Client: My target is a DinB family protein from Dinghuibacter: MNNLINDIRDTAAALQEALSAFDPESFNVVPYAGSWTAGQVTDHLVKAGGVTRILHGRTVPTQRRPDEKVEMLRHIFLDFNAKMKAPDFIVPGDGPFVFSEQIATLTDIWGGIAESSRTLDPTLTCADMELPVFGLLTRLEWISFYMVHTQRHIHQLHRIQTALRRRAVHS

The starting minibinder is: FDLDSLEESLERFFSGFFGDGDDDDDDSEEAREQIESILRRFRELEDSGDEQEAIRFVIQVLMFM

The two are predicted to dock like this:
Amino acid sequence: MNNLINDIRDTAAALQEALSAFDPESFNVVPYAGSWTAGQVTDHLVKAGGVTRILHGRTVPTQRRPDEKVEMLRHIFLDFNAKMKAPDFIVPGDGPFVFSEQIATLTDIWGGIAESSRTLDPTLTCADMELPVFGLLTRLEWISFYMVHTQRHIHQLHRIQTALRRRAVHS
Amino acid sequence: FDLDSLEESLERFFSGFFGDGDDDDDDSEEAREQIESILRRFRELEDSGDEQEAIRFVIQVLMFM
């Protein structure tokens, strides 16, 4: 439990730090052909923030170790050597995105996750939704999924920022 | 793995995170088209009998949503 609360704080802080490398203009710049903008990455992070609805949905008692699936989630999603290119038919939102609004929305989402981790029983199974491949998850496992998903996108934001800096040097 | 059950969970999951909303929104129509494309690709992999590739495809979708 203490590790979960610390991990939530650390992931939220890492996201804010990664976003701090951008400004309202660079937020919407395509860094290279085929890449998303930082704004488009945040649009997907906002949509994936729908996990908060699942945390507040129906729950049932858990018939296994409540953190049983966390190791596999981390193993699969934190392998940054896996292919990083989105499938051709996963299309980002159009944008342009307002930098300050995306930051505020993500701050609210992460604040809600932190509050849920303090006020809701993290060991209960969320009954409203399965994660494909992984099945039904506990609250703590859904939060862990959102954390590793966010960590993948933090890695993506770092690559976008590096590419934008390289463009500035060579133009 | 039961691939029919995986297909259903994929559809429900993607619709819940990206397709939720009123049908008269342009963003909602784009989300439905993406869901249909994801499911079409999944069915192609299922029909070819390559269970591992179908599962890997779903994980790729989860990574980029």
């Amino acid at each position: 439990m203490n590790n979960l609360i610390n991990d939530i704080r650390d992931t939220a802080a890492a996201l804010q730090e990664a976003l701090s490398a951008f400004d309202p203009e660079s937020f919407n710049v395509v860094p290279y052909a085929g890449s998303w903008t930082a704004g488009q990455v945040t649009d997907h992070l906002v949509k994936a923030g729908g996990v908060t609805r699942i945390l507040h949905g129906r729950t049932v008692p858990t018939q296994r170790r409540p953190d049983e699936k966390v190791e596999m989630l981390r193993h699969i999603f934190l392998d940054f050597n896996a292919k990083m290119k989105a499938p051709d038919f996963i299309v980002p939102g159009d944008g342009p995105f307002v930098f300050s609004e995306q930051i505020a929305t993500l701050t609210d989402i992460w604040g809600g996750i932190a509050e849920s981790s303090r006020t809701l029983d993290p060991t209960l199974t969320c009954a409203d939704m399965e994660l494909p491949v992984f099945g039904l998850l506990t609250r703590l496992e859904w939060i862990s999924f959102y954390m590793v998903h966010t960590q993948r996108h933090i890695h993506q934001l770092h690559r976008i920022q590096t590419a934008l800096r390289r463009r500035a040097v060579h133009s | 793995f039961d691939l029919d059950s995986l297909e259903e969970s994929l559809e429900r999951f993607f619709s819940g995170f990206f397709g939720d909303g009123d049908d008269d929104d342009d963003d909602s129509e784009e989300a439905r088209e993406q869901i249909e494309s994801i499911l079409r690709r999944f069915r192609e992999l299922e029909d070819s009998g390559d269970e591992q590739e179908a599962i890997r495809f779903v994980i790729q979708v989860l990574m980029f949503m």

How does it sit?

Consultant: Helix 1 lies against target residues K47 to I54 and M129 to V133, helix 2 against target F89, and helix 3 reaches target I76, F77 and R152. All structures and outcomes here come from a model's predicted interfaces, not from measurement.

Client: Trial 1 swaps binder R41->L and Q60->A. R41 rests on target F89; Q60 grazes target K83 and P87.

Consultant: Predicted binding is weaker. L41 still meets F89 and A60 stays peripheral, so their contacts leave this unexplained.

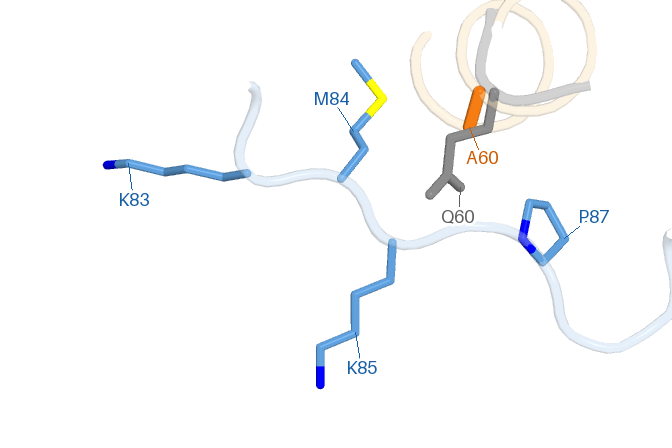
Q60->A near target K83 and P87, with the old side chain gray, the new orange and the target blue. Only one of the repeated predictions is pictured each time, with dashes for its possible hydrogen bonds; a bond that most other predictions lack is treated as absent in the text.

Client: Trial 2 has L10->Y, Q34->R and I38->V. L10 touches target P132, I38 target F89, and Q34 skims the F89 loop.

Consultant: This is a far poorer predicted binder. The model cannot place it reliably, so the cause is unclear.

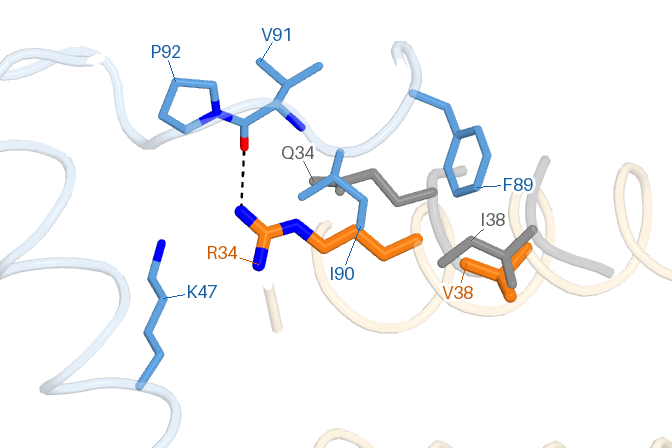
Q34->R and I38->V near target F89, I90 and V91.

Client: Trial 3 pairs G16->F with M63->K. G16's backbone hydrogen-bonds to target R53; M63 contacts target I76, F77 and R152.

Consultant: Predicted binding is stronger, and this becomes the working design. F16 adds packing against target R53, I54 and M129, while K63 bonds to I76's backbone despite the like charge of R152. Either gain could be responsible.

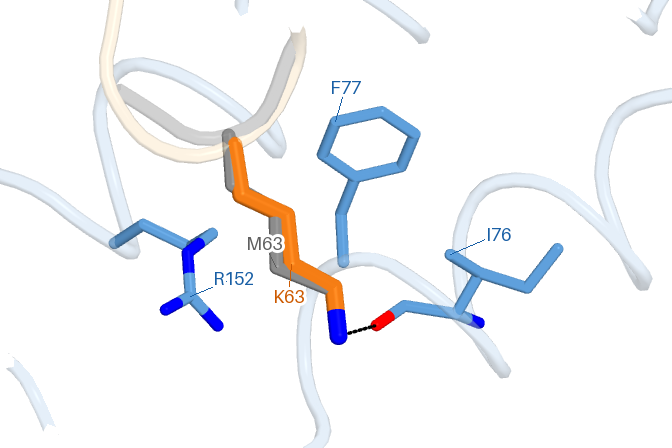
M63->K near target I76, F77 and R152.

Client: Trial 4 brings F1->M, F17->I and Q60->E. F1 touches target V133, F17 covers target A48, G50, V51 and I54, and Q60 lacks a steady partner.

Consultant: The set is predicted to be beneficial and is carried forward. M1 grazes V133, I17 keeps G50 and V51, and E60 stays free. Binder F13 now reaches V51, so a smaller neighbour may let it settle.

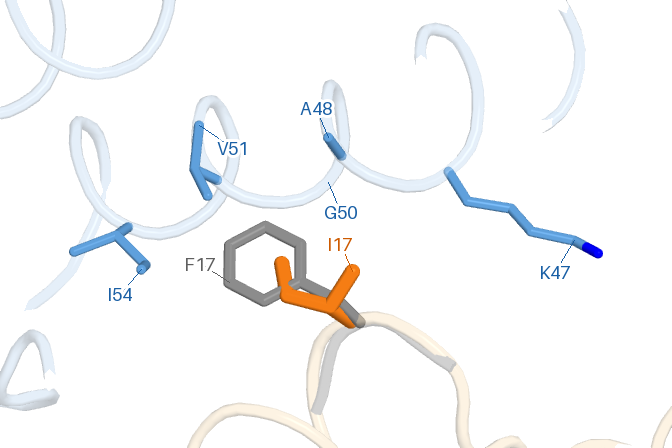
F17->I near target A48, G50 and V51.

Client: Trial 5 tries R12->N, I59->M and F64->D. On the target, R12 meets D128 and M129, I59 meets I76 and V133, and F64 spans M84 to P87.

Consultant: They are predicted to be neutral, so the working design stays. M59 keeps its partners while N12 and D64 largely let go, suggesting those contacts are dispensable.

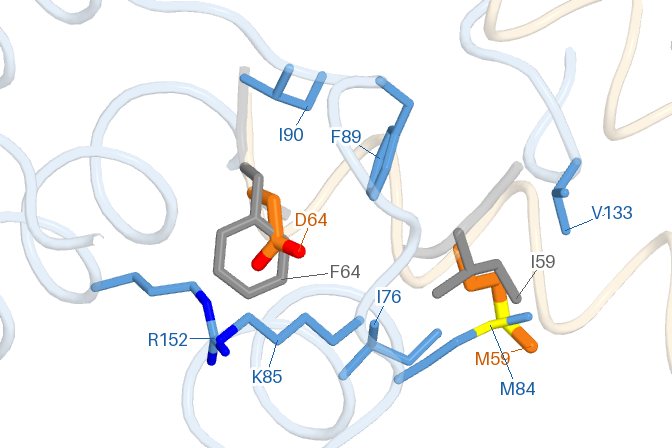
F64->D and I59->M near target I76, M84 and V133.

Client: Trial 6 is R12->K, F13->N and I17->V. F13 nestles among target V51, M129, L131, P132 and W142; R12 and I17 sit as described.

Consultant: Predicted binding is far weaker. K12 keeps arginine's contacts and V17 shifts to target A48. N13 bonds to target E130's backbone but abandons most of the hydrophobic patch, probably the main cost.

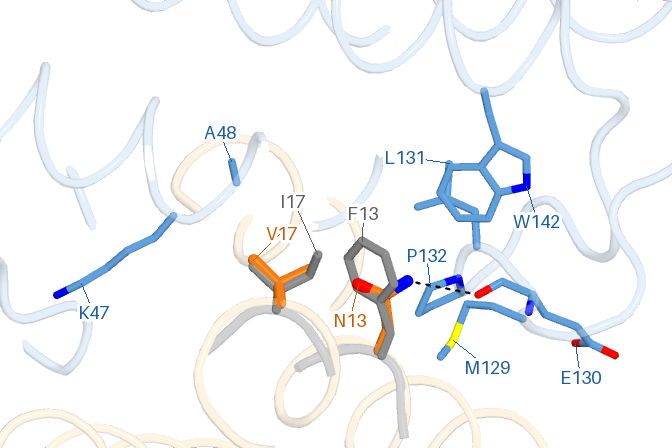
F13->N and I17->V near target A48, P132 and W142.

Client: Trial 7 combines R12->Q, F16->I and E30->A. R12 bonds to target D128, F16 covers target R53, I54 and M129, and E30 faces target D94.

Consultant: It is less likely to bind, by the model. Q12 keeps the bond and A30 removes a repulsion, but I16 loses packing on R53 and I54, which may outweigh that relief.

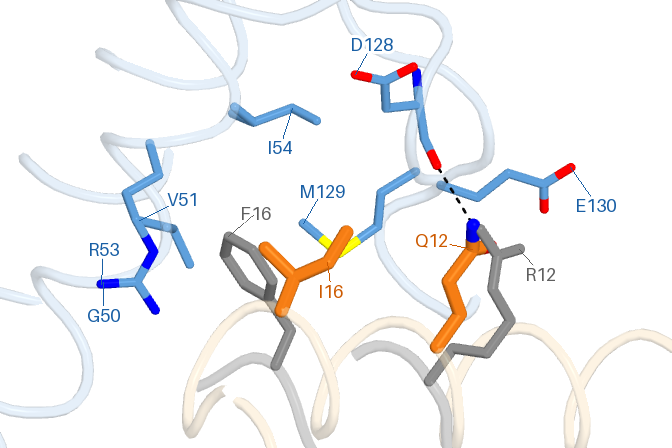
F16->I and R12->Q near target R53, I54 and D128.

Client: Trial 8 makes F18->Y, D47->N and F64->A. F18 leans on target K47 and F64 on the target's M84 loop; binder D47 has no steady partner.

Consultant: Predicted binding is about unchanged, and the swaps are dropped. Y18 and A64's backbone both hydrogen-bond to target H44, perhaps offsetting the lost loop packing.

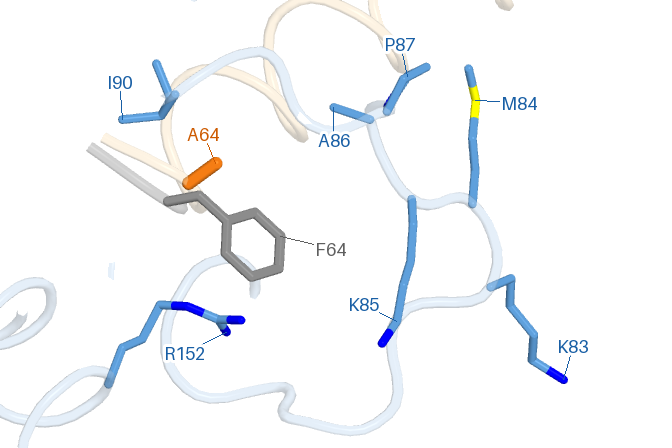
F64->A near target M84 to P87.

Client: Trial 9 has V61->Y, L62->Y and K63->D. On the target, V61 touches F89 and I90; L62 touches F77, L131, P132 and F134; K63 touches I76, F77 and R152.

Consultant: Together they are predicted to be strongly deleterious. D63 gains a salt bridge with R152 but leaves I76 and F77, Y61 loses F89, and Y62 brings a hydroxyl among hydrophobic residues, bonding to P132's backbone. The polar gains apparently cannot replace good packing.

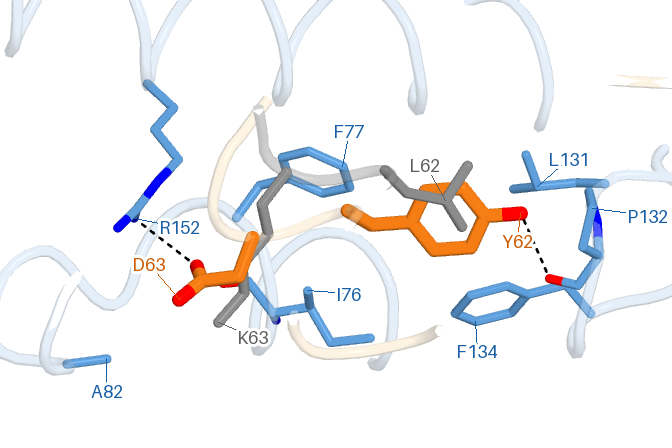
L62->Y and K63->D near target F77, P132 and R152.

Client: Trial 10 tries F16->W, at target R53, I54 and M129, with F57->W, at target F89.

Consultant: The result is a poorer predicted binder. Both rings keep their partners, and W16 adds target V51. Binder I17, Q34 and V61 each lose a contact, so the bulk may disturb the fit.

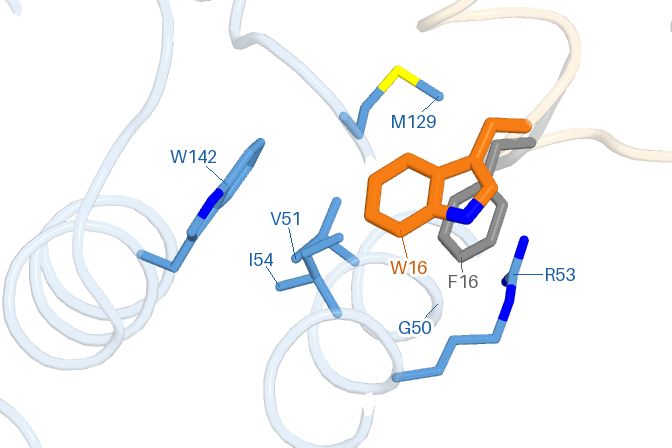
F16->W near target V51, R53 and I54.

Client: Trial 11 is V61->I, beside target F89 and I90, and F64->Y, along target M84 to P87.

Consultant: These are predicted to be harmless, without displacing the working design. I61 holds both partners and Y64 only P87, again suggesting that position 64 is tolerant.

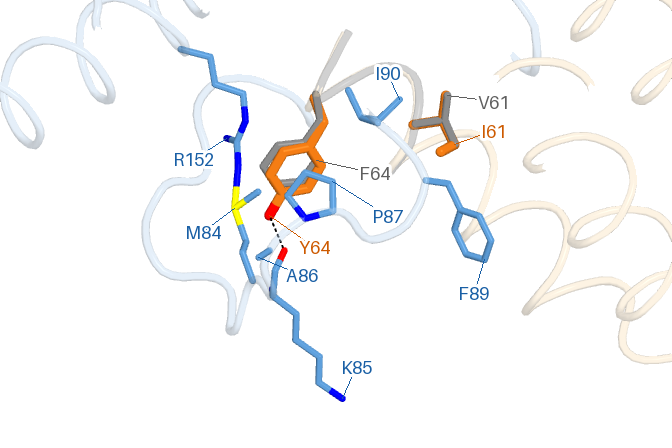
F64->Y and V61->I near target P87, F89 and I90.

Client: Trial 12 makes S37->P, F57->W and I59->M. S37 grazes target F89, F57 rests on it, and I59 meets target I76 and V133.

Consultant: The model predicts weaker binding. P37 and W57 touch F89, and M59 keeps its partners. Proline may strain helix 2, or W57, shared with trial 10, may fit poorly.

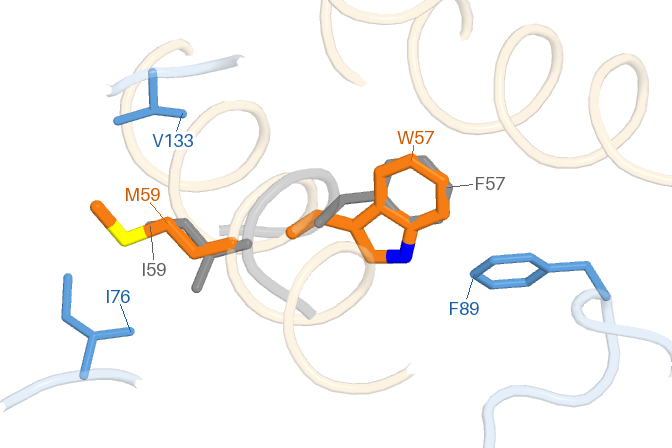
I59->M and F57->W near target I76, F89 and V133.

Client: Trial 13 pairs L6->E, at target P132 and V133, with K63->R, at target I76, F77 and R152.

Consultant: The pair is predicted to be harmful. Both keep their partners and add hydrogen bonds to the target backbone, but a carboxylate against nonpolar residues is plausibly costly. Arginine may contribute too.

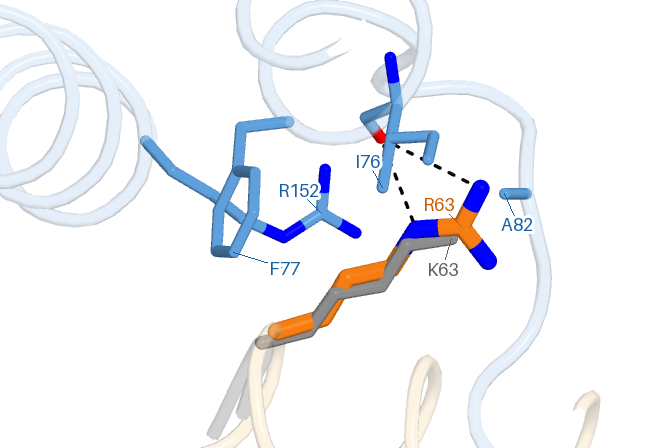
K63->R near target I76, F77 and R152.

Client: Trial 14 has F16->R, at target R53, I54 and M129, and V61->W, at target F89 and I90.

Consultant: Binding is less likely, by the model. W61 keeps its partners, but R16 stops packing against R53 and I54. Losing the ring probably matters, though tryptophan's bulk could too.

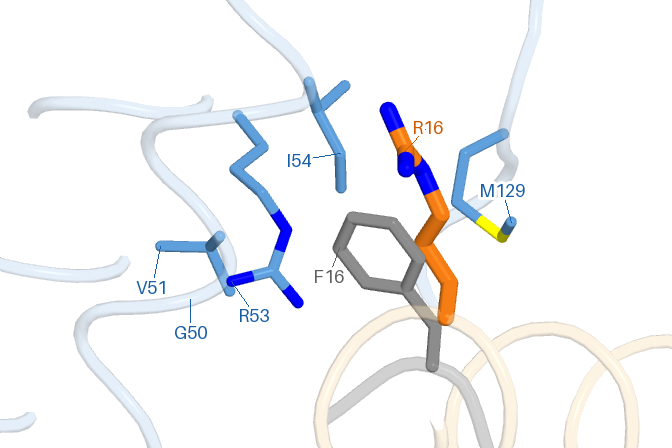
F16->R near target R53, I54 and M129.

Client: Trial 15 combines F18->W, E30->R and F64->A. The old residues sit by target K47, D94 and the M84 loop, respectively.

Consultant: This is a better predicted binder and the new working design. W18 stays on K47, A64 meets target H44 and I90, and R30 forms a salt bridge with D94. Turning repulsion into attraction is a likely reason, though no trial isolates it.

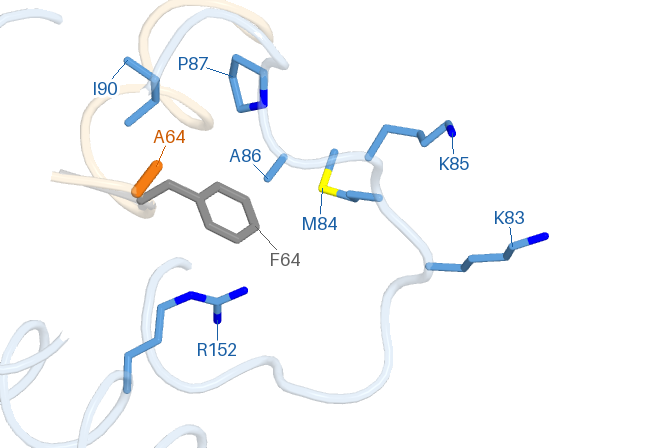
F64->A near target M84, P87 and I90.

Client: Trial 16 tries Q34->D and E36->R. Q34 now touches target I90 and bonds to target V91's backbone; E36 has no steady partner.

Consultant: The predicted effect is neutral, and neither is kept. D34 only brushes the target and R36 stays free, so Q34's bond seems to add little.

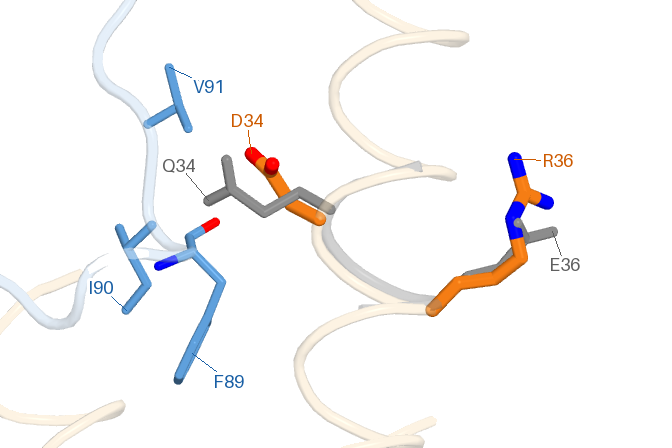
Q34->D and E36->R with target F89, I90 and V91.

Client: Trial 17 brings S9->L, F16->E and K63->R. S9 skims target E130 to P132, F16 covers target R53, I54 and M129, and K63 meets target I76, F77 and R152.

Consultant: Predicted binding is much weaker. L9 meets E130 and R63 bonds to I76's backbone, but E16 gives up packing on R53 and I54. A charge probably suits that patch poorly.

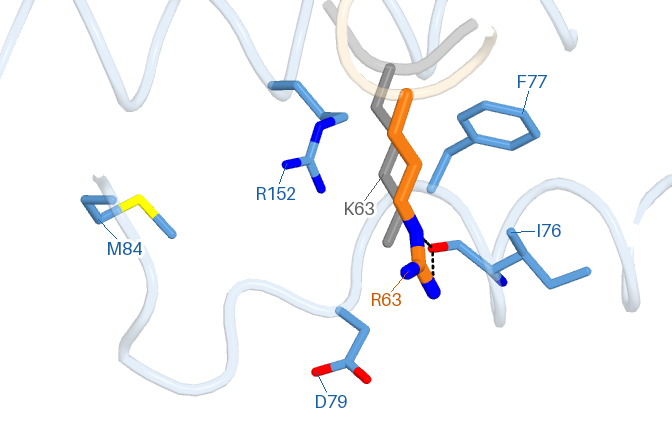
K63->R near target I76, F77 and R152.

Client: Trial 18 is I17->W, D20->Q and V61->Y. I17 lies on target G50 and V51, D20 grazes target R53, and V61 touches target F89.

Consultant: It is far less likely to bind, by the model. Q20 bonds to R53 and Y61 adds target I90, while W17 moves to target A48, F145 and H149. Binder F13 loses V51 and F16 its R53 bond, suggesting that helix 1 is displaced.

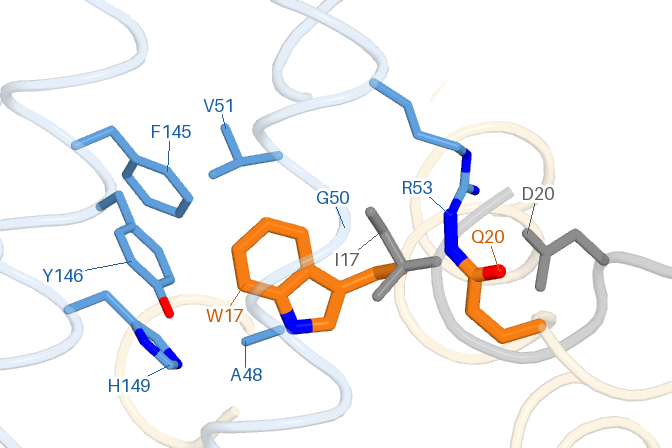
I17->W and D20->Q near target A48, R53 and F145.

Client: Which design is best overall?

Consultant: The one from trial 15, a far better predicted binder than the start. It carries F1->M, G16->F, F17->I, F18->W, E30->R, Q60->E, M63->K and F64->A: MDLDSLEESLERFFSFIWGDGDDDDDDSERAREQIESILRRFRELEDSGDEQEAIRFVIEVLKAM

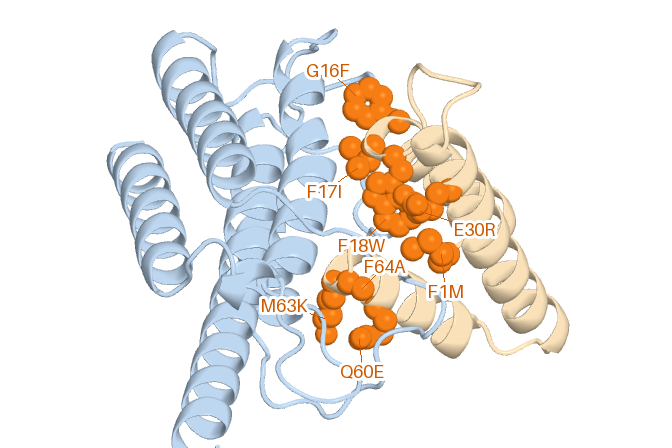
The final complex, with the target pale blue, the binder pale orange and changed side chains as orange spheres.

Client: What does this target want from a binder?

Consultant: Swaps always came in groups, so individual preferences are inferred. On binder helix 1, the predictions favor phenylalanine at 13 and 16, isoleucine at 17 and leucine at 6, covering the target's hydrophobic surface around V51, I54, M129 and P132. On helix 3, they favor valine or isoleucine at 61 against target F89, with leucine at 62 and lysine at 63 against target F77. A positive charge at binder 30 appears to suit target D94, while binder 12 and 64 are tolerant.

They disfavor polar replacements at 6, 13 and 16, tryptophan at 16, 17 or 57, aromatics at 61, and proline within helix 2. New hydrogen bonds seldom appear to repay lost hydrophobic packing at the central positions.